# Reviewing a nanobody interface with Acinetobacter baumannii dUTP diphosphatase

The target is dUTP diphosphatase from Acinetobacter baumannii, an enzyme that hydrolyzes dUTP to dUMP and pyrophosphate. The site is a mostly helical surface with adjoining loop residues, mixing aromatic, amide and charged side chains.

Target sequence, possibly a single domain: SLFFNLCEILKLEFNELYKIYLGKNVLNEFRQKNGYKTGNYKKIWNKHEDNYYLFKIINELDVDKSEFCHLVYEKLDNQYQESFKS

Starting nanobody: QVQLQESGGGSVQAGGSLRLSCVASGSTFSLSYMDWYRQAPGKQRELVAGIGFFGSKDYGDFVKGRFTISRDNAKNTVYLQMDSLKPEDTAVYYCAAQDPFSDDLDDLYWGHGTQVTVSS

Numbering runs sequentially along each chain and follows no antibody scheme. All structures and binding changes here are computed, and none has been confirmed by measurement.

At the start, binder F29 in CDR1, F53 in CDR2, and P100 and F101 in CDR3 gather around target Y21. Binder F54 and S56 meet target E29, while binder D35 and D103 form salt bridges with target K37 and K24, respectively. Each variant makes replacements in the running best, initially this design, and is compared with it.

## F29L/F54W/S56K

The bottom line on F29L/F54W/S56K is poorer predicted binding. In the running best, binder F29 rests on target Y21, binder F54 covers target N25, V26, E29 and C69, and binder S56 hydrogen-bonds to E29. Lysine might seem a natural partner for that glutamate, but the variant cannot be placed reliably, so the cause is unclear. The starting design stays.

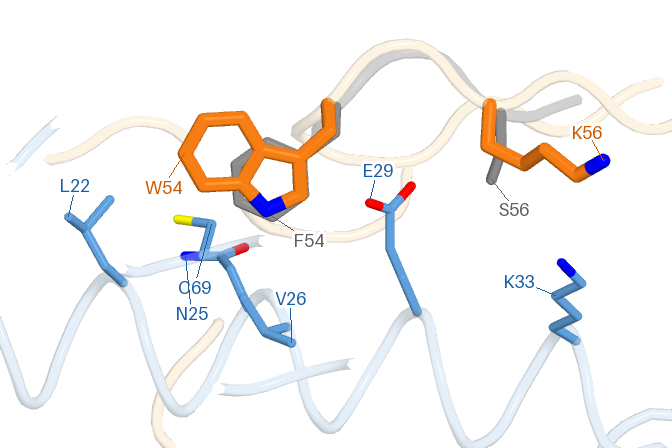
F54W and S56K are shown near target N25, V26, E29 and K33, with old side chains gray, new ones orange and target residues blue. Here and below, any dashes link polar atoms that lie close in one sampled model; a bond that most other predictions lack is treated as absent in the text.

## D35G/F101W/D106S

If D35G/F101W/D106S is introduced, the computed verdict is impaired binding. Glycine cannot keep binder D35's salt bridge to target K37, which is a plausible cost. However, binder F101, against target I20 and Y21, and binder D106, grazing target Y36, change too. No dependable pose emerges, and the replacements are dropped.

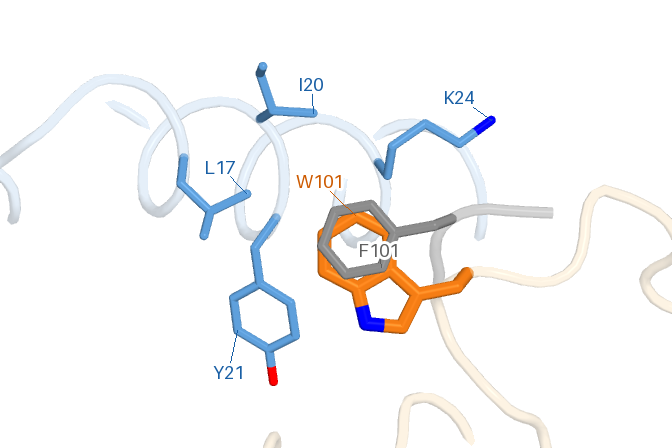
F101W is shown beside target L17, I20, Y21 and K24.

## F53R/L105P

Put simply, F53R/L105P is predicted to make the binder stick less tightly. Beforehand, binder F53 lies against target Y21 and N25, and binder L105 against target R31 and Y36. The pair adds a charge and constrains the backbone, but its binding geometry is too uncertain to blame either change. The starting design stands.

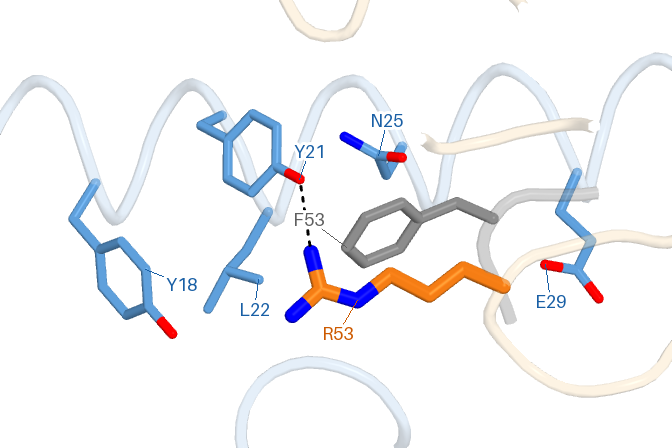
F53R appears with target Y21, L22, N25 and E29.

## F29D/F54K/P100W

Given F29D/F54K/P100W, binding is expected to diminish. Binder F29 and P100 originally touch target Y21, and binder F54 covers the patch around target V26 and C69. Charges may be poor substitutes for those phenyl rings, though the new contacts cannot be modelled with confidence. Nothing carries forward.

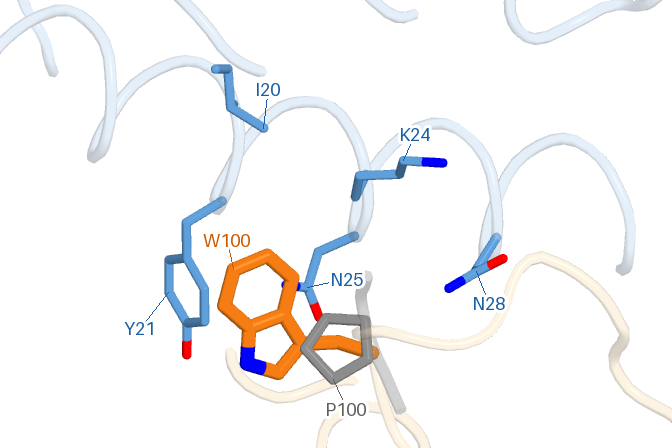
P100W is drawn among target Y21, K24, N25 and N28.

## F29L/S32D

Applied to the running best, F29L/S32D disfavors predicted binding and is set aside. It alters both binder F29's packing against target Y21 and binder S32's hydrogen bonds to target N25 and N28. A carboxylate could be costly to bury beside those amides, but there is no trustworthy pose to check this against.

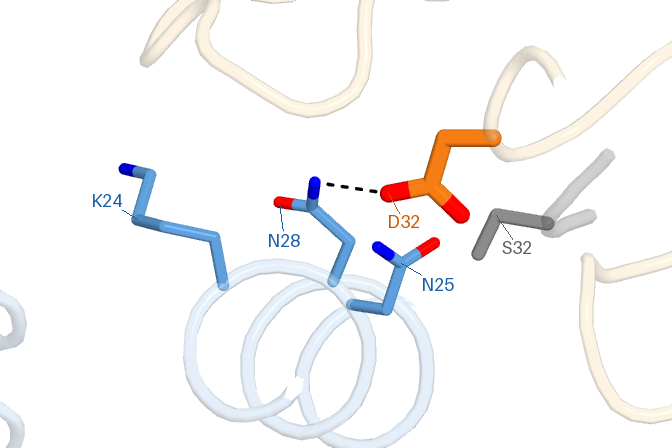
S32D is shown near target K24, N25 and N28.

## F53L/P100V

No appreciable effect on affinity is expected from F53L/P100V. At binder position 53, leucine keeps target N25, loses Y21 and gains a backbone hydrogen bond to E29. Binder V100 extends beyond target Y21 to K24 and N25, while binder S30 and S56 lose backbone hydrogen bonds. Gains and losses may cancel, and the starting design remains the running best.

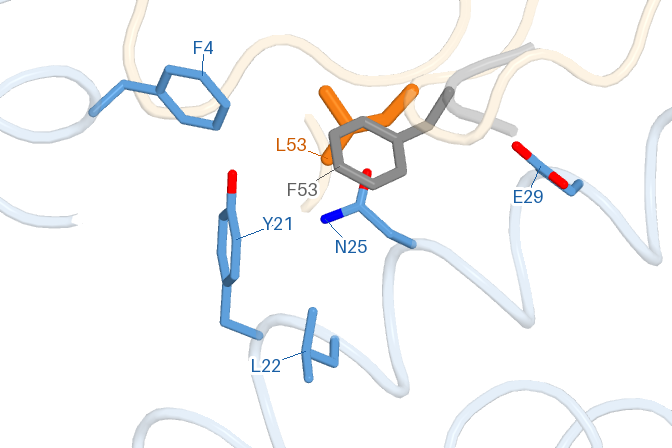
F53L appears beside target Y21, L22, N25 and E29.

## F54L/Q98D

For F54L/Q98D, the bottom line is improved predicted binding. Binder L54 gives up target N25, keeps V26, E29 and C69, reaches H70 and Y73, and adds a backbone hydrogen bond to E29. At binder position 98, the hydrogen bond moves from target N28 to Q32. CDR1 contacts also shift, with binder L31 meeting target Y21 in place of binder F29 and S30.

Branched leucine may fit the nonpolar patch better than a flat ring, although its contribution cannot be separated from the aspartate's. This variant becomes the running best.

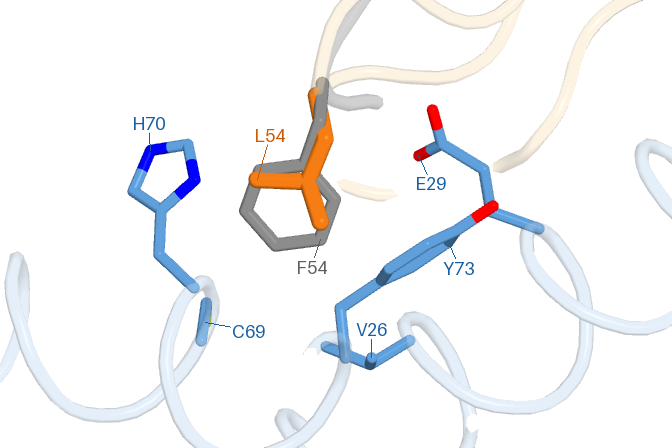
F54L is shown with target V26, E29, C69, H70 and Y73, the old binder laid onto the new pose.

## S32G/F53R/F101W

With S32G/F53R/F101W introduced, the predicted verdict is impairment. Binder G32 gains a backbone hydrogen bond to target N25, and binder W101 trades target K24 for L17 and I20. Binder R53 leans on target L22, whereas phenylalanine covers N25, V26 and C69. That lost packing may contribute, as may the loss of binder D98's hydrogen bond to target Q32. The running best is unchanged.

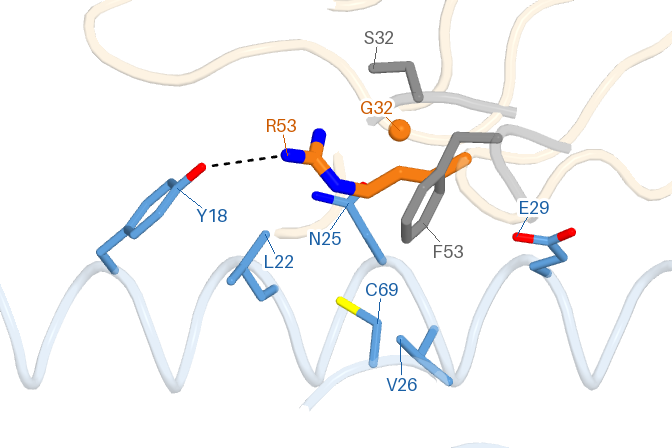
F53R and S32G are drawn with target L22, N25, V26, E29 and C69.

## Y33M/P100I/F101W

In plain terms, Y33M/P100I/F101W loosens the binder's predicted grip. Binder M33 keeps tyrosine's contacts with target E29 and Q32, and binder I100 adds a backbone hydrogen bond to target N28. Binder W101 gains target I20 but leaves Y21, and binder L31 loses target Y21 and N25. Thinner coverage of that tyrosine may outweigh the gains, and the set is not kept.

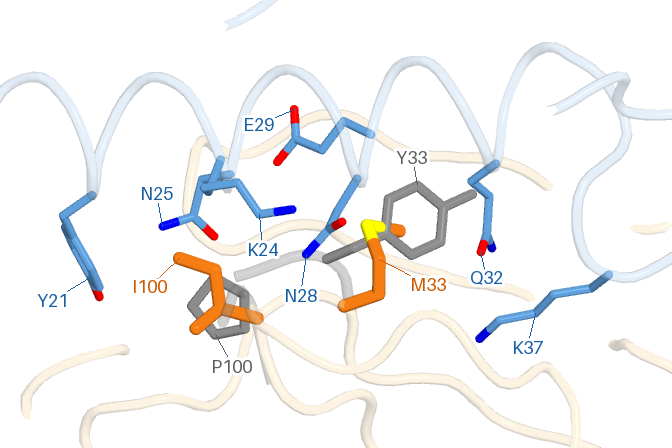
P100I and Y33M appear among target Y21, K24, N28, E29 and Q32.

## Y33I/F101Y/D104Y

The expected effect of Y33I/F101Y/D104Y on affinity is detrimental. Binder I33 adds contact with target N28, but binder Y101 and P100 both lose target K24, and binder D98 loses its bond to target Q32. Binder Y104 only brushes target Y36 and K43, so its larger ring seems to offer little compensation. The running best holds.

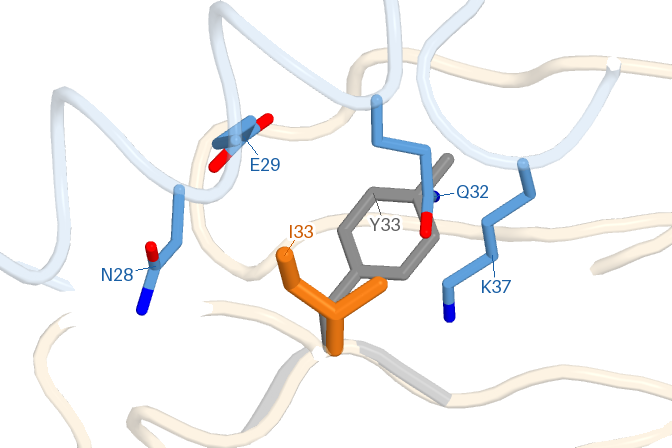
Y33I is shown near target N28, E29 and Q32, with the old binder superimposed on the new pose.

## P100I/L105P

The bottom line on P100I/L105P is that predicted binding is essentially unaffected. Binder I100 keeps target Y21 and N25 while exchanging K24 for N28. Binder P105 stays against target Y36 without leucine's backbone hydrogen bond, and exchanges target R31 for K37. This looks like an even trade, and neither replacement is adopted from this variant.

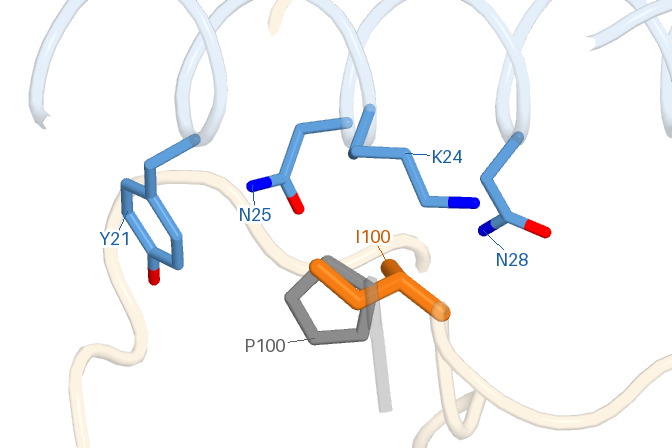
P100I is drawn beside target Y21, K24, N25 and N28.

## F101W/L105P

If F101W/L105P is introduced, the computed verdict for binding is improvement. Binder W101 holds target Y21 and K24 while adding I20, whereas in the earlier tryptophan variants with reliable poses it lets go of either Y21 or K24. Binder P105 retains only its packing against target Y36.

The broad indole may supply extra buried surface while proline steadies the loop. Both also occur in variants that fare worse, so the benefit appears to depend on context. They join F54L/Q98D in the running best.

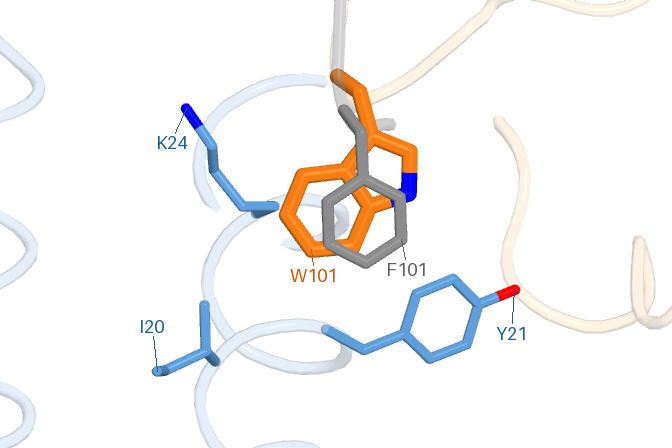
F101W is shown with target I20, Y21 and K24.

## G52D/L54F/S56Q

Put simply, G52D/L54F/S56Q is predicted to make the binder stick far less tightly. In the running best, binder G52 skims target E29, and binder L54 and S56 both hydrogen-bond to it. Aspartate could repel that glutamate, and the larger side chains could crowd it. With no reliable pose this remains an inference, and the variant is discarded.

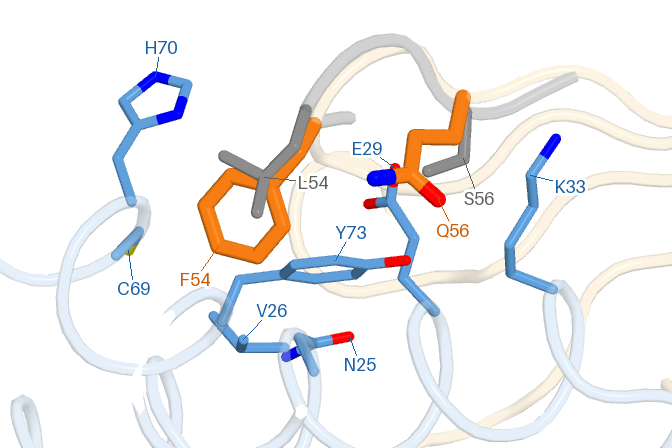
L54F and S56Q appear near target V26, E29, K33 and C69, with the variant laid onto the earlier design's pose.

## F53M/D98E/P105S

Given F53M/D98E/P105S, the expectation is diminished binding. Binder M53 keeps target E29 and C69 but loses N25 and V26. Binder E98 preserves the links to target Q32 and K37, and binder S105 adds hydrogen bonds to target N28, R31 and Y36. Meanwhile, binder D103 loses its salt bridge to target R31 and its backbone bond to Y36. The new bonds apparently do not repay these losses, and the running best stays.

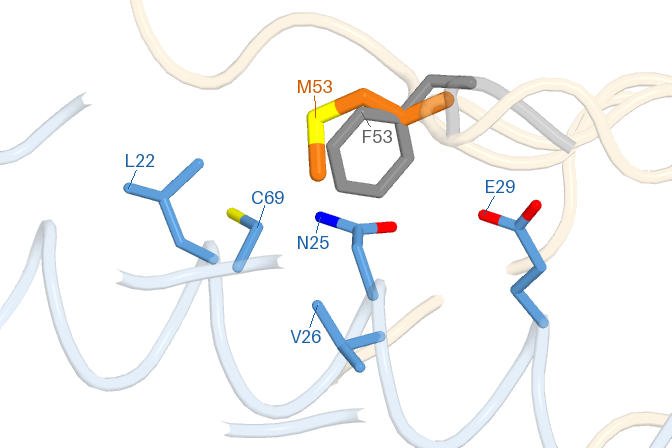
F53M is drawn among target N25, V26, E29 and C69.

## S32G/Y33M

Applied to the running best, S32G/Y33M strongly disfavors predicted binding and is rejected. Local contacts do not explain so large a drop: binder G32 still grazes target N25, and binder M33 still meets target E29 and Q32. Elsewhere, binder L31 loses target N25 and binder F53 loses target V26 and C69, suggesting an indirect effect on how the loops sit.

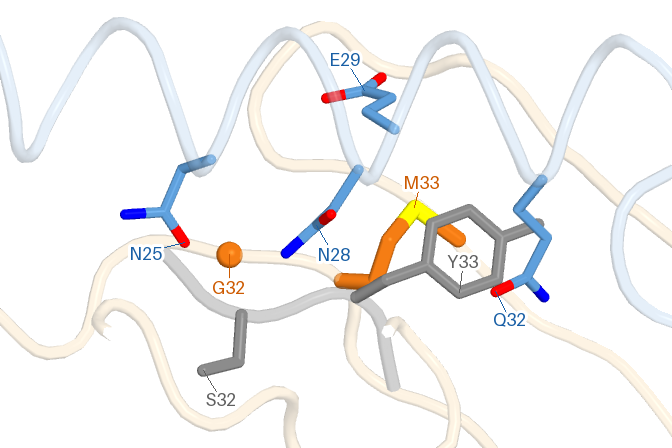
Y33M and S32G are shown beside target N25, N28, E29 and Q32.

## S32T/G55Q

Little or no effect on affinity is expected from S32T/G55Q. Binder T32 makes only glancing contact with target Y21 and N25, and binder Q55 keeps glycine's backbone hydrogen bond to target E29. The added side-chain atoms seem to find little to engage, and neither replacement is carried forward.

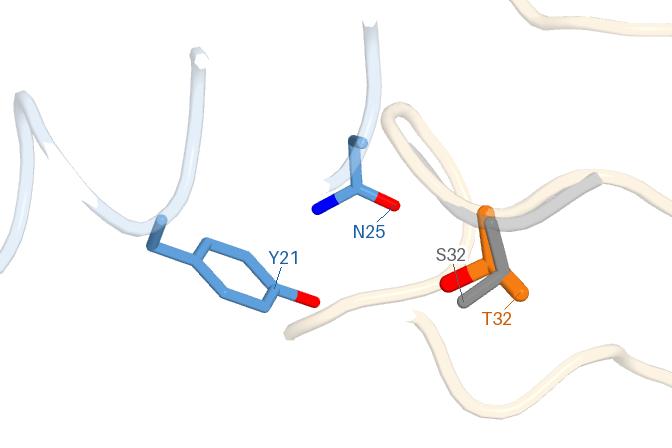
S32T appears next to target Y21 and N25.

## Y33M/F53R/P100I

The predicted effect of Y33M/F53R/P100I on affinity is beneficial. Binder M33 adds target N28 to its contacts with E29 and Q32. Binder R53 leaves target V26 and C69 to lie against Y21 and hydrogen-bond to it, a role suited to arginine's long stem and polar tip. Binder I100 gains target Y21 and a backbone hydrogen bond to N28. Binder L31 loses its packing, but binder S32 now hydrogen-bonds to target N25 and N28.

Each replacement also appears in a losing variant, so they may work by fitting together on this background. The set becomes the running best.

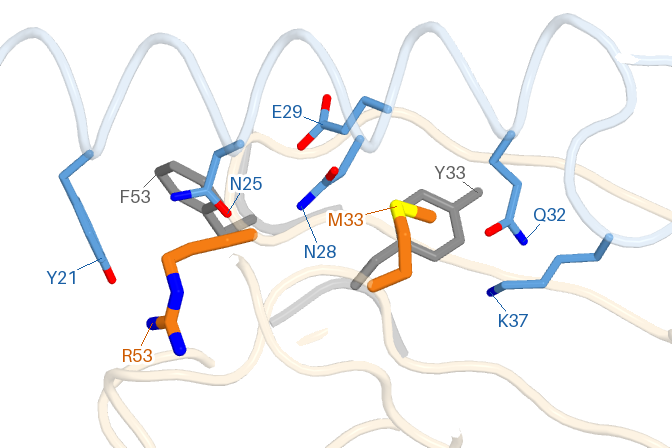
F53R and Y33M are shown with target Y21, N25, N28, E29 and Q32, the old binder overlaid on the new pose.

## G50Y/K57S/D103S

The bottom line on G50Y/K57S/D103S is far poorer predicted binding. Binder Y50 gains packing against target Q32 and K37, and binder S57 preserves the backbone bond to target K33. Binder S103, however, forfeits aspartate's salt bridges to target K24, R31 and K43 and its hydrogen bond to N51. Removing the acid from that basic cluster is a likely cause, although it is not isolated, and binder D35 and D58 also lose contacts with target Q32. The variant is dropped.

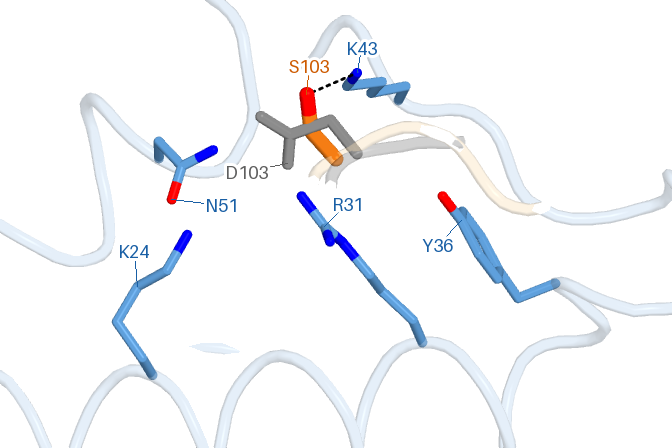
D103S is drawn among target K24, R31, Y36, K43 and N51.

## Y33M/F53R/F54L/Q98D/P100I/F101W/L105P together

The overall best design carries these accumulated replacements. It is predicted to bind far better than the starting nanobody, and its interface is modelled with confidence.

Final sequence: QVQLQESGGGSVQAGGSLRLSCVASGSTFSLSMMDWYRQAPGKQRELVAGIGRLGSKDYGDFVKGRFTISRDNAKNTVYLQMDSLKPEDTAVYYCAADDIWSDDPDDLYWGHGTQVTVSS

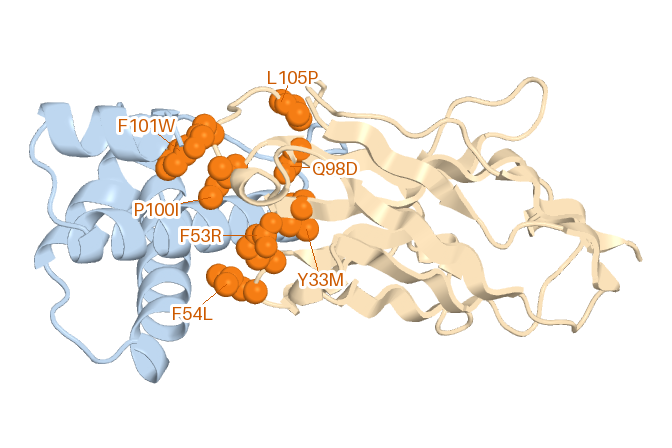
The whole final complex is shown with the target pale blue, the binder pale orange and side chains that differ from the start as orange spheres.

## What this target wants from a binder

The predictions favor broad packing over target I20, Y21, K24 and N25, supplied by binder W101, I100 and R53. Nearby, they favor leucine at binder position 54 against target V26 and C69, a small hydroxyl side chain at binder position 32 facing target N25 and N28, and methionine or tyrosine at binder position 33, depending on its neighbors, across target E29 and Q32.

They also favor acids opposite the target's basic residues: binder D35 and D98 at target K37, and binder D103 among target K24, R31 and K43. Backbone hydrogen bonds tie CDR2 to target E29 and K33, and CDR3 to target N28, R31 and Y36, with binder P105 resting against that tyrosine.

The largest predicted losses accompany sets that remove binder D103's charge, put an acid and extra bulk beside target E29, or pair S32G with Y33M, so those moves are best avoided. Every variant replacing binder F29 also fares worse. No replacement is tested alone, and several occur in both gains and losses, so the predictions support keeping the favored combinations together.